User: What chemical problem does this site on the addiction module toxin RelE, from Candidatus Peregrinibacteria, pose for a binder?

Advisor: The surface is mostly helical and mixes greasy side chains with exposed arginines and small polar residues. A binder has to cover the nonpolar parts while accommodating the charges beside them.

User: These are the sequences for the target and an 86-residue minibinder.

Target: MPQLEFSRQFLKDVRKWRKSGQSMSLFNGFTGVIAHTWPPPKKYEPHILLGPFEGVWDVHLRQNWVLLLRFHAGIVRFLRMGTHADTILHLKHN

Starting binder: MTLKELHELMLKLLLEAFKGREKAWVGMMSPIMEEDKKGASKKEKKEIVKKFKKEKKEFLKTNKKIKKEAIKELKEKFKKEEKEAQ

This is the structural model for those sequences.
């Protein structure tokens, strides 16, 4: 039963996403799925990043809508949300 | 622990996971709503709260649908395991 945590930067990313007029419905669905399923199903194209971001999961809610998260000790921590460019560049600074 | 006791525990844990999702959603969205209100006019604050309430209703519908599907799948798995244990 994973618990969800949201970083401060993730909250800023969500706020930005909502200001663009984009729906949060796919994100809401994703959080429901991971209440009972880990790793995320294949449709989200889940994979673990390597190198300096080792242990960070990259998940696609749809084309160019990416979540970066960690899973450890029954906790899913949401790190970043946005486009590929926005999420990868900002992960290097957090 | 019997098979029946294990199945009851698994269902309880699943239900607790979904109960926690509303709290998690509110915990994420409330700080965002408060940040949006900073510097907003009285009219803008009213629209921000209205949008939050609409989004919460949409979240609750999605969460309920996924919970129902997950419970159904888990119970089907339970029936299969009970058959195999006989």
């Amino acid at each position: 039963m994973p618990q969800l945590e949201f970083s401060r930067q993730f909250l800023k990313d969500v706020r930005k996403w909502r200001k663009s007029g984009q729906s949060m419905s796919l994100f809401n669905g994703f959080t429901g799925v991971i209440a009972h399923t880990w790793p995320p199903p294949k449709k989200y194209e889940p994979h673990i990043l390597l190198g300096p971001f080792e242990g960070v999961w990259d998940v696609h809610l749809r084309q160019n809508w990416v979540l970066l998260l960690r899973f450890h000790a029954g906790i899913v921590r949401f790190l970043r949300m946005g486009t590929h460019a926005d999420t990868i560049l900002h992960l290097k600074h957090n | 622990m019997t098979l029946k006791e294990l199945h009851e525990l698994m269902l309880k844990l699943l239900l607790e996971a979904f109960k926690g999702r509303e709290k998690a959603w509110v915990g994420m969205m409330s700080p965002i709503m408060e940040e949006d209100k900073k510097g907003a006019s009285k009219k803008e604050k009213k629209e921000i709260v209205k949008k939050f309430k609409k989004e919460k209703k949409e979240f609750l519908k999605t969460n309920k649908k996924i919970k129902k599907e997950a419970i159904k799948e888990l119970k089907e798995k339970f029936k299969k395991e009970e058959k195999e244990a006989q």

Where do the answers come from?

Advisor: Every structure and outcome is computed by a prediction model, with nothing measured in a lab. Each design is compared with the current lead, initially the starting binder.

User: Does E16F with A17D, in the binder's first helix, improve binding?

Advisor: No, predicted binding declines. Ala17 lies against the target's Met1 and Ala35, while Asp17 keeps only Met1, and Phe16 finds no steady partner. A charge may suit that nonpolar spot poorly.

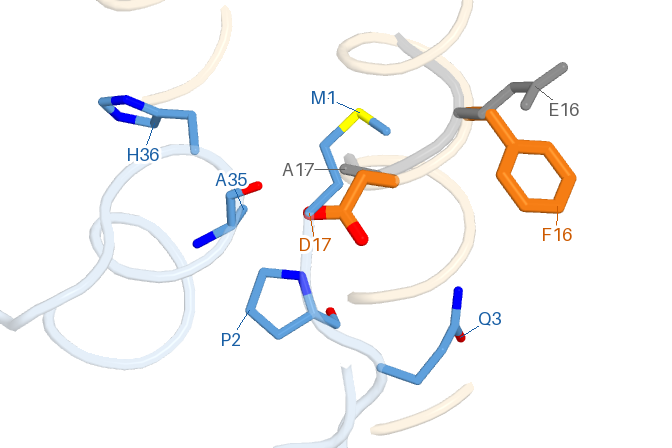
A17D and E16F near the target's Met1 and Ala35, with old side chains gray, new ones orange and target residues blue. Each close-up shows one of several predicted models, with close polar atoms joined by dashes; the text follows the consensus of the predictions, so the two can differ.

User: Assume D36A and E55L, one in each helix. Is binding predicted to drop?

Advisor: Yes, sharply, and the model cannot place the binder reliably. Asp36 forms salt bridges with the target's Arg15 and Arg18, and Glu55 with Arg18. Removing both acids probably leaves those arginines without countercharges.

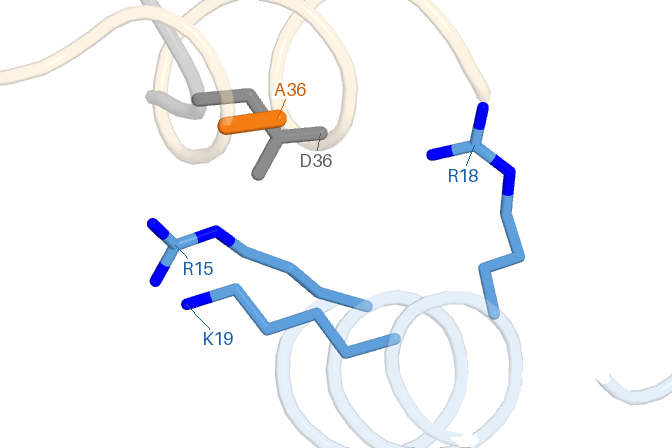
D36A laid onto the earlier pose, near the target's Arg15 and Arg18.

User: Do E35T and D36E cost us anything?

Advisor: Yes, predicted binding falls. Thr35 still touches the target's Arg15, but Glu36 pairs only with Arg18, where aspartate reaches both. The longer acid may fit less well, though a charge also disappears at 35.

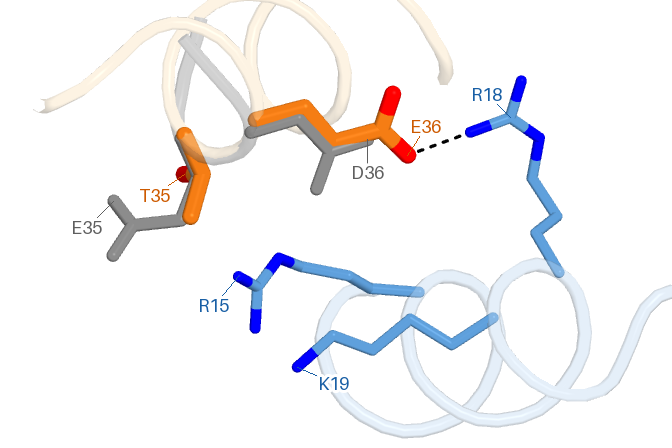
D36E and E35T by the target's Arg15 and Arg18.

User: What is expected from F18E, A24V and E35K in the first helix?

Advisor: Probably unchanged binding. Glu18 keeps the target's His36 but loses Gly32 and Ala35, Val24 covers Leu4 and Phe6 as alanine does, and Lys35 puts a like charge near Arg15. Gains and losses may cancel, and the current lead stays.

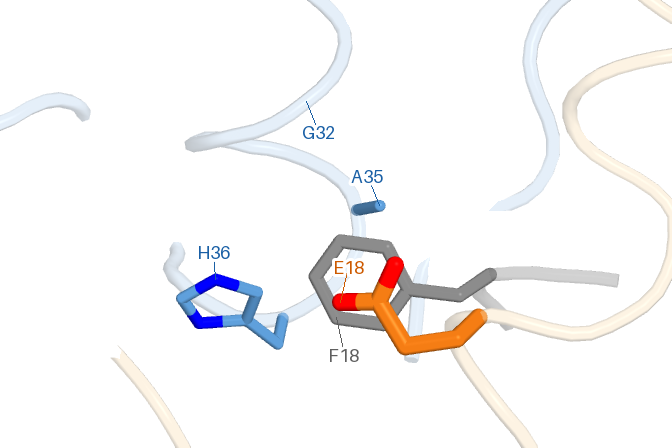
F18E by the target's Gly32, Ala35 and His36.

User: Do M29F and F59N improve on the current lead?

Advisor: No, predicted binding declines. Phe29 adds the target's Val14 and Met24 to methionine's Arg18 contact, and Asn59, in the second helix, still meets Asn28. The binder's Arg21 loses a hydrogen bond to the target's Thr31 backbone, but the contacts offer no clear cause.

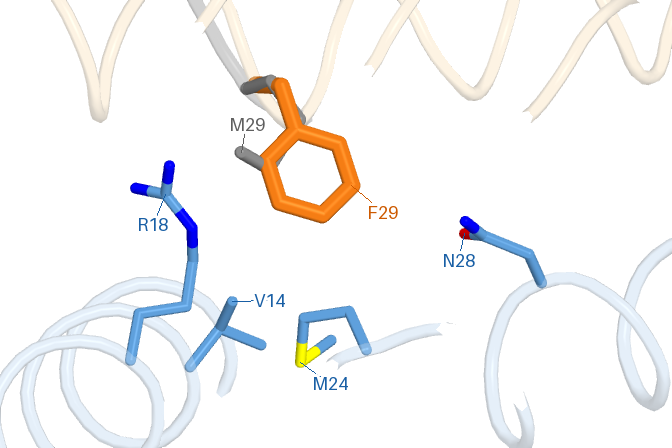
M29F among the target's Val14, Arg18 and Met24.

User: Assume L13Q, T62I and E81D. Is binding predicted to drop?

Advisor: No, it is predicted to rise, and this design becomes the current lead. In the second helix, Thr62 only grazes the target's Asn28 and Gly29, whereas Ile62 settles against Ser25 and Asn28. That fuller contact is the likeliest cause, since position 13 still just brushes the target's Met1 and 81 has no steady partner.

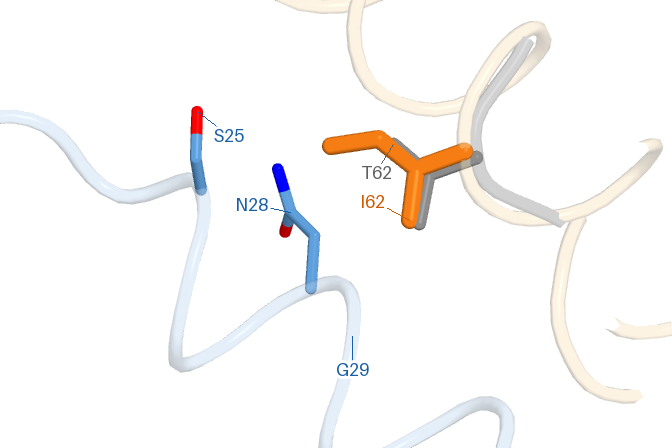
T62I by the target's Ser25, Asn28 and Gly29.

User: Do F18L and E55A cost anything?

Advisor: Yes, a large loss is predicted. Leu18 gives up the target's His36 and only skims Gly32 and Ala35. Ala55 cannot form a salt bridge with the target's Arg18, and the binder's Asp36 loses its bridge there too. Since an earlier design tolerates losing Phe18, the unpaired arginine is the stronger suspect.

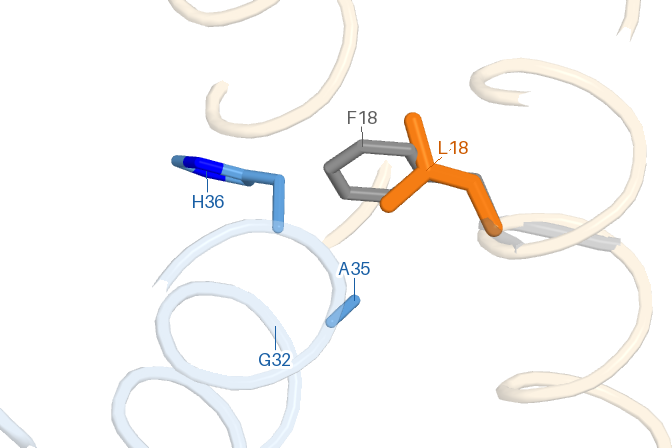
F18L by the target's Gly32, Ala35 and His36.

User: What is the expected outcome of A24V with E55D?

Advisor: Probably improved binding, so both edits join the current lead. Val24 rests on the target's Phe6, though no longer Leu4, and Asp55 keeps the Arg18 bridge with a shorter side chain. The binder's Arg21 gains a hydrogen bond to the target's Thr31, while Phe18 loses some contact. Neither edit can be credited alone.

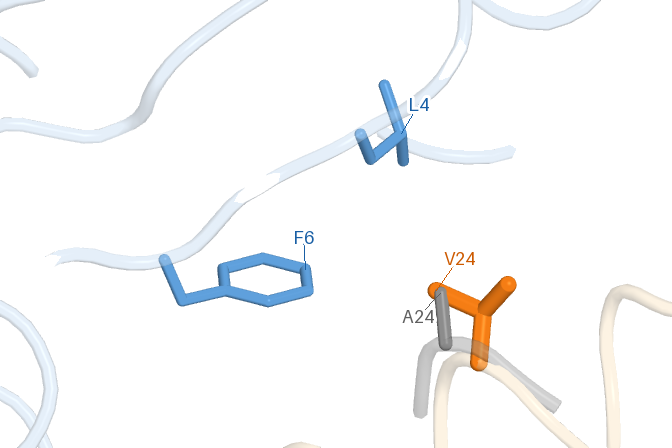
A24V by the target's Leu4 and Phe6.

User: Does R21V with K75L improve binding?

Advisor: No, predicted binding is on a par, and neither edit is kept. Val21 gives up arginine's hydrogen bonds to the target's Thr31 and only brushes Gly32 and Ala35. Position 75 stays out of steady contact. New hydrogen bonds from the binder's Glu58 and Asn63 may compensate.

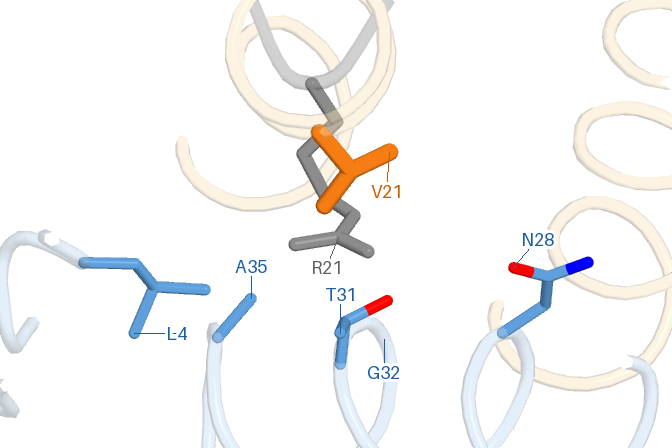
R21V near the target's Thr31, Gly32 and Ala35.

User: Assume R21V with P31T, also in the first helix. Is a drop predicted?

Advisor: No, a rise, making this the current lead. Val21 now nestles among the target's Leu4, Thr31 and Ala35. The binder's Thr31 sits against the target's Leu11, which proline hardly reaches. Replacing a proline restores a backbone NH and may let the helix seat better, though P31T is never tested alone.

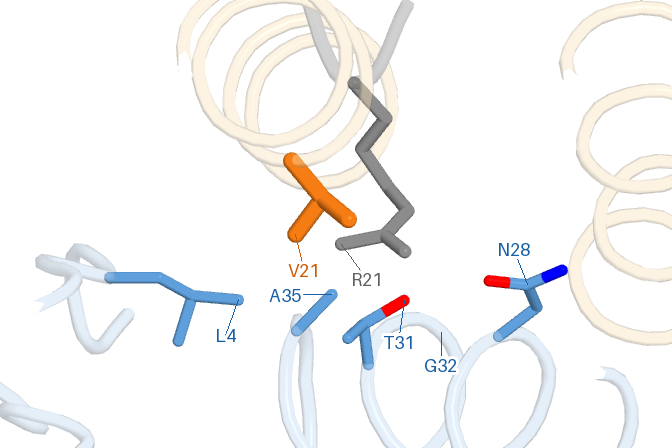
R21V among the target's Leu4, Thr31 and Ala35.

User: Do M29A and D55E cost us anything?

Advisor: Yes, predicted binding falls steeply. Met29 lies along the target's Arg18, and alanine is too short to hold any contact. Glu55 retains its salt bridge, so the missing methionine looks important, although this design also undoes an edit from an earlier gain.

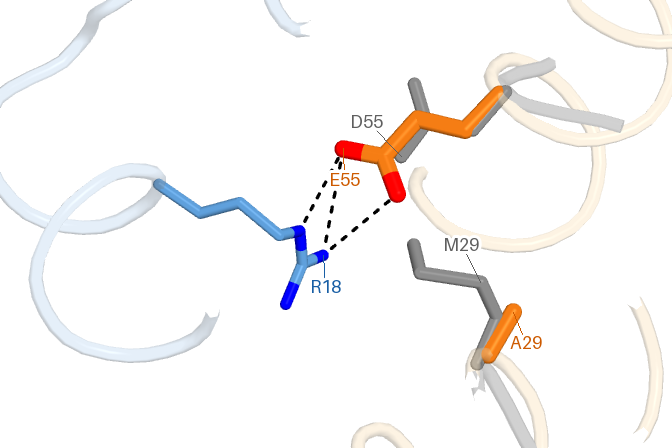
D55E and M29A around the target's Arg18.

User: What is expected from L14Y and E35K?

Advisor: Probably unchanged binding, leaving the current lead in place. Tyr14 meets the target's Met1 and His36, just as leucine does. Lys35 still touches the target's Arg15 despite a like charge nearby at Arg8. Both first-helix positions seem tolerant.

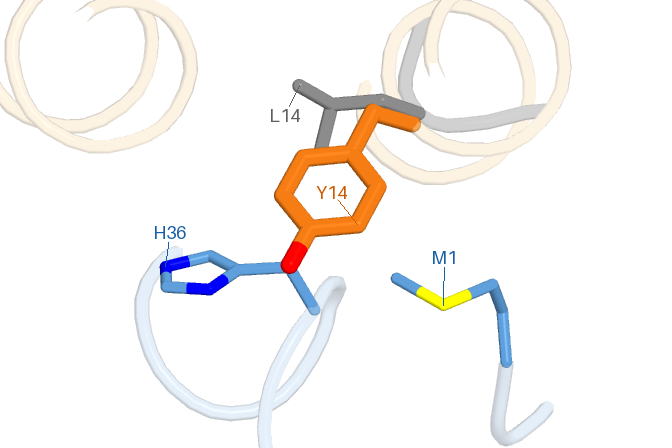
L14Y by the target's Met1 and His36.

User: Does A17F with T31A improve binding?

Advisor: No, predicted binding declines. Phe17 reaches only the target's Met1 and Ala35, which alanine already covers, and the binder's Ala31 nearly loses the target's Leu11. Crowding at one position or thinner contact at the other could be responsible.

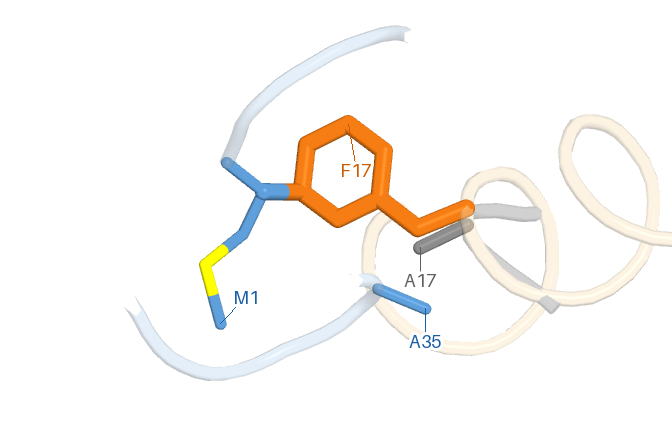
A17F by the target's Met1 and Ala35.

User: Assume V24Q and D36Y. Is binding predicted to drop?

Advisor: Yes, heavily, and the binder adopts a different pose. Gln24 trades valine's contact with the target's Phe6 for backbone hydrogen bonds to Pro2 and Leu4. Tyr36 loses the Arg15 salt bridge and lies among the target's Val14, Trp17, Arg18 and Met24. These new contacts apparently fail to replace the old ones.

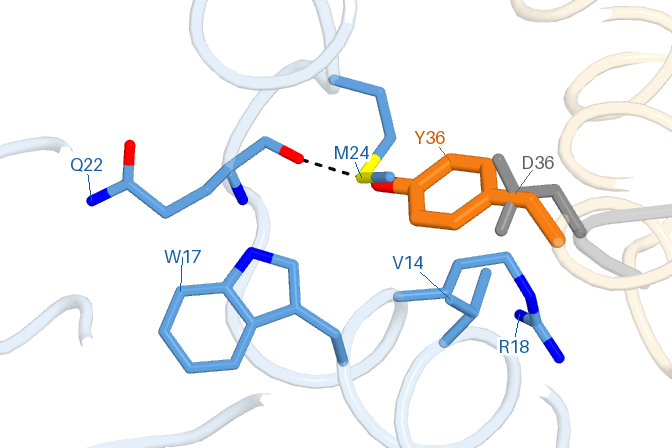
D36Y with the old binder laid onto the new pose, near the target's Val14, Trp17, Arg18 and Met24.

User: Is there a cost to V21Y, E58D and I62K?

Advisor: Yes, a large predicted loss. Tyr21 keeps valine's partners and adds hydrogen bonds to the target's Thr31 and Gly32. Asp58 hydrogen-bonds to the target's Asn28 instead of Ser25, while Lys62 bonds to Ser25 but loses isoleucine's Asn28 contact. The binder's Ala17, Phe18 and Met28 all lose contacts, suggesting that the new bonds come at the expense of fit.

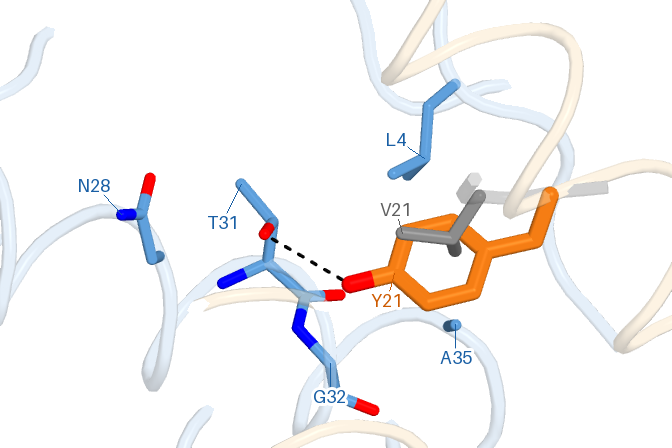
V21Y by the target's Leu4, Thr31, Gly32 and Ala35.

User: What is expected from K51W and I62V in the second helix?

Advisor: Probably diminished binding. Trp51 removes a like charge near the target's Arg18 but scarcely touches it. Val62, one carbon shorter than isoleucine, only grazes the target's Ser25, Asn28 and Gly29, much as threonine's contact is slight. That looser fit may explain the decline.

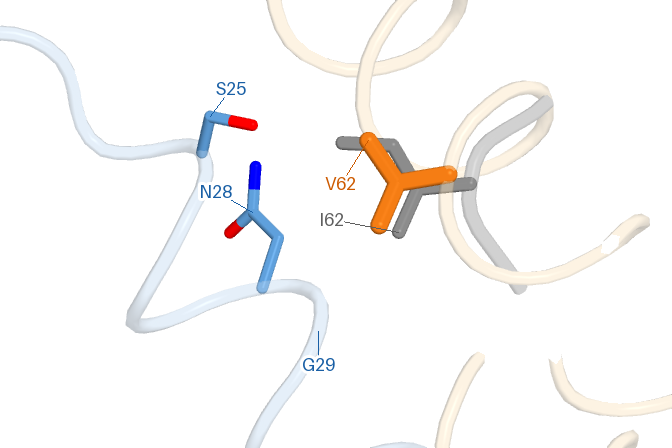
I62V by the target's Ser25, Asn28 and Gly29.

User: Do V21S, W25Q and M28I improve on the current lead?

Advisor: No, predicted binding is far weaker, with no dependable placement of the binder. In the current lead, Met28 reaches the target's Phe6, Phe10, Leu11 and Phe27, Trp25 leans on and hydrogen-bonds to Asn28, and Val21 covers Leu4 and Ala35. Together, the edits probably dismantle the first helix's nonpolar core of contacts.

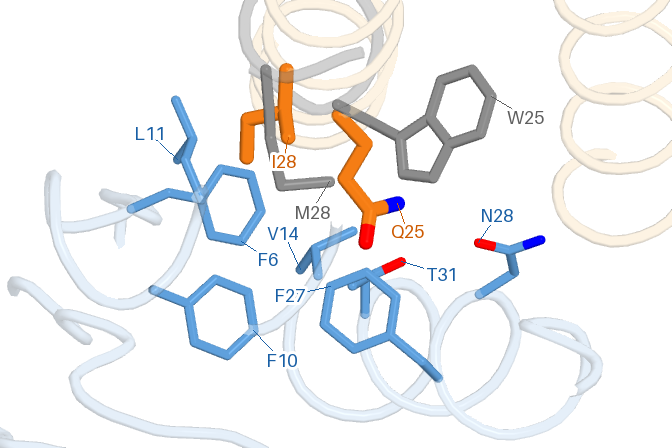
M28I and W25Q laid onto the earlier pose, near the target's Phe6, Phe10, Leu11, Phe27 and Asn28.

User: Which design comes out best overall?

Advisor: The one carrying L13Q, R21V, A24V, P31T, E55D, T62I and E81D. Its modelled interface is confident, and its predicted binding is far better than the starting binder's.

Final binder: MTLKELHELMLKQLLEAFKGVEKVWVGMMSTIMEEDKKGASKKEKKEIVKKFKKDKKEFLKINKKIKKEAIKELKEKFKKDEKEAQ

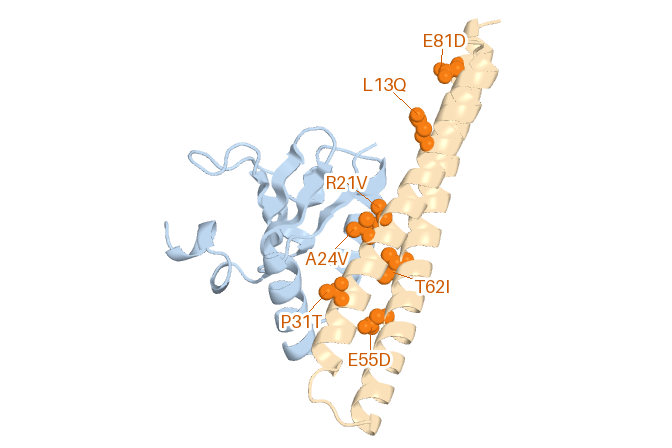
The final complex, with the target pale blue, the binder pale orange and side chains that differ from the start as orange spheres.

User: What does this target want from a binder?

Advisor: The predictions favor nonpolar cover with acids alongside, though every design combines edits, so individual roles are inferred. On the binder's first helix, they favor small Ala17 and compact Val21 and Val24 over the target's Met1, Leu4, Phe6 and Ala35. Flexible Met28 reaches the target's phenylalanine cluster, Trp25 meets its Asn28, and threonine at binder position 31 meets its Leu11. On the second helix, Ile62 fills the space by the target's Ser25 and Asn28.

For the target's Arg15 and Arg18, the predictions favor short acids at binder positions 36 and 55, with Met29 lying along Arg18. Binder positions 14 and 35 look more forgiving. They argue against removing those acids, putting charge or bulk at 17, shortening 29 or 62, and trading snug nonpolar contacts for extra hydrogen bonds.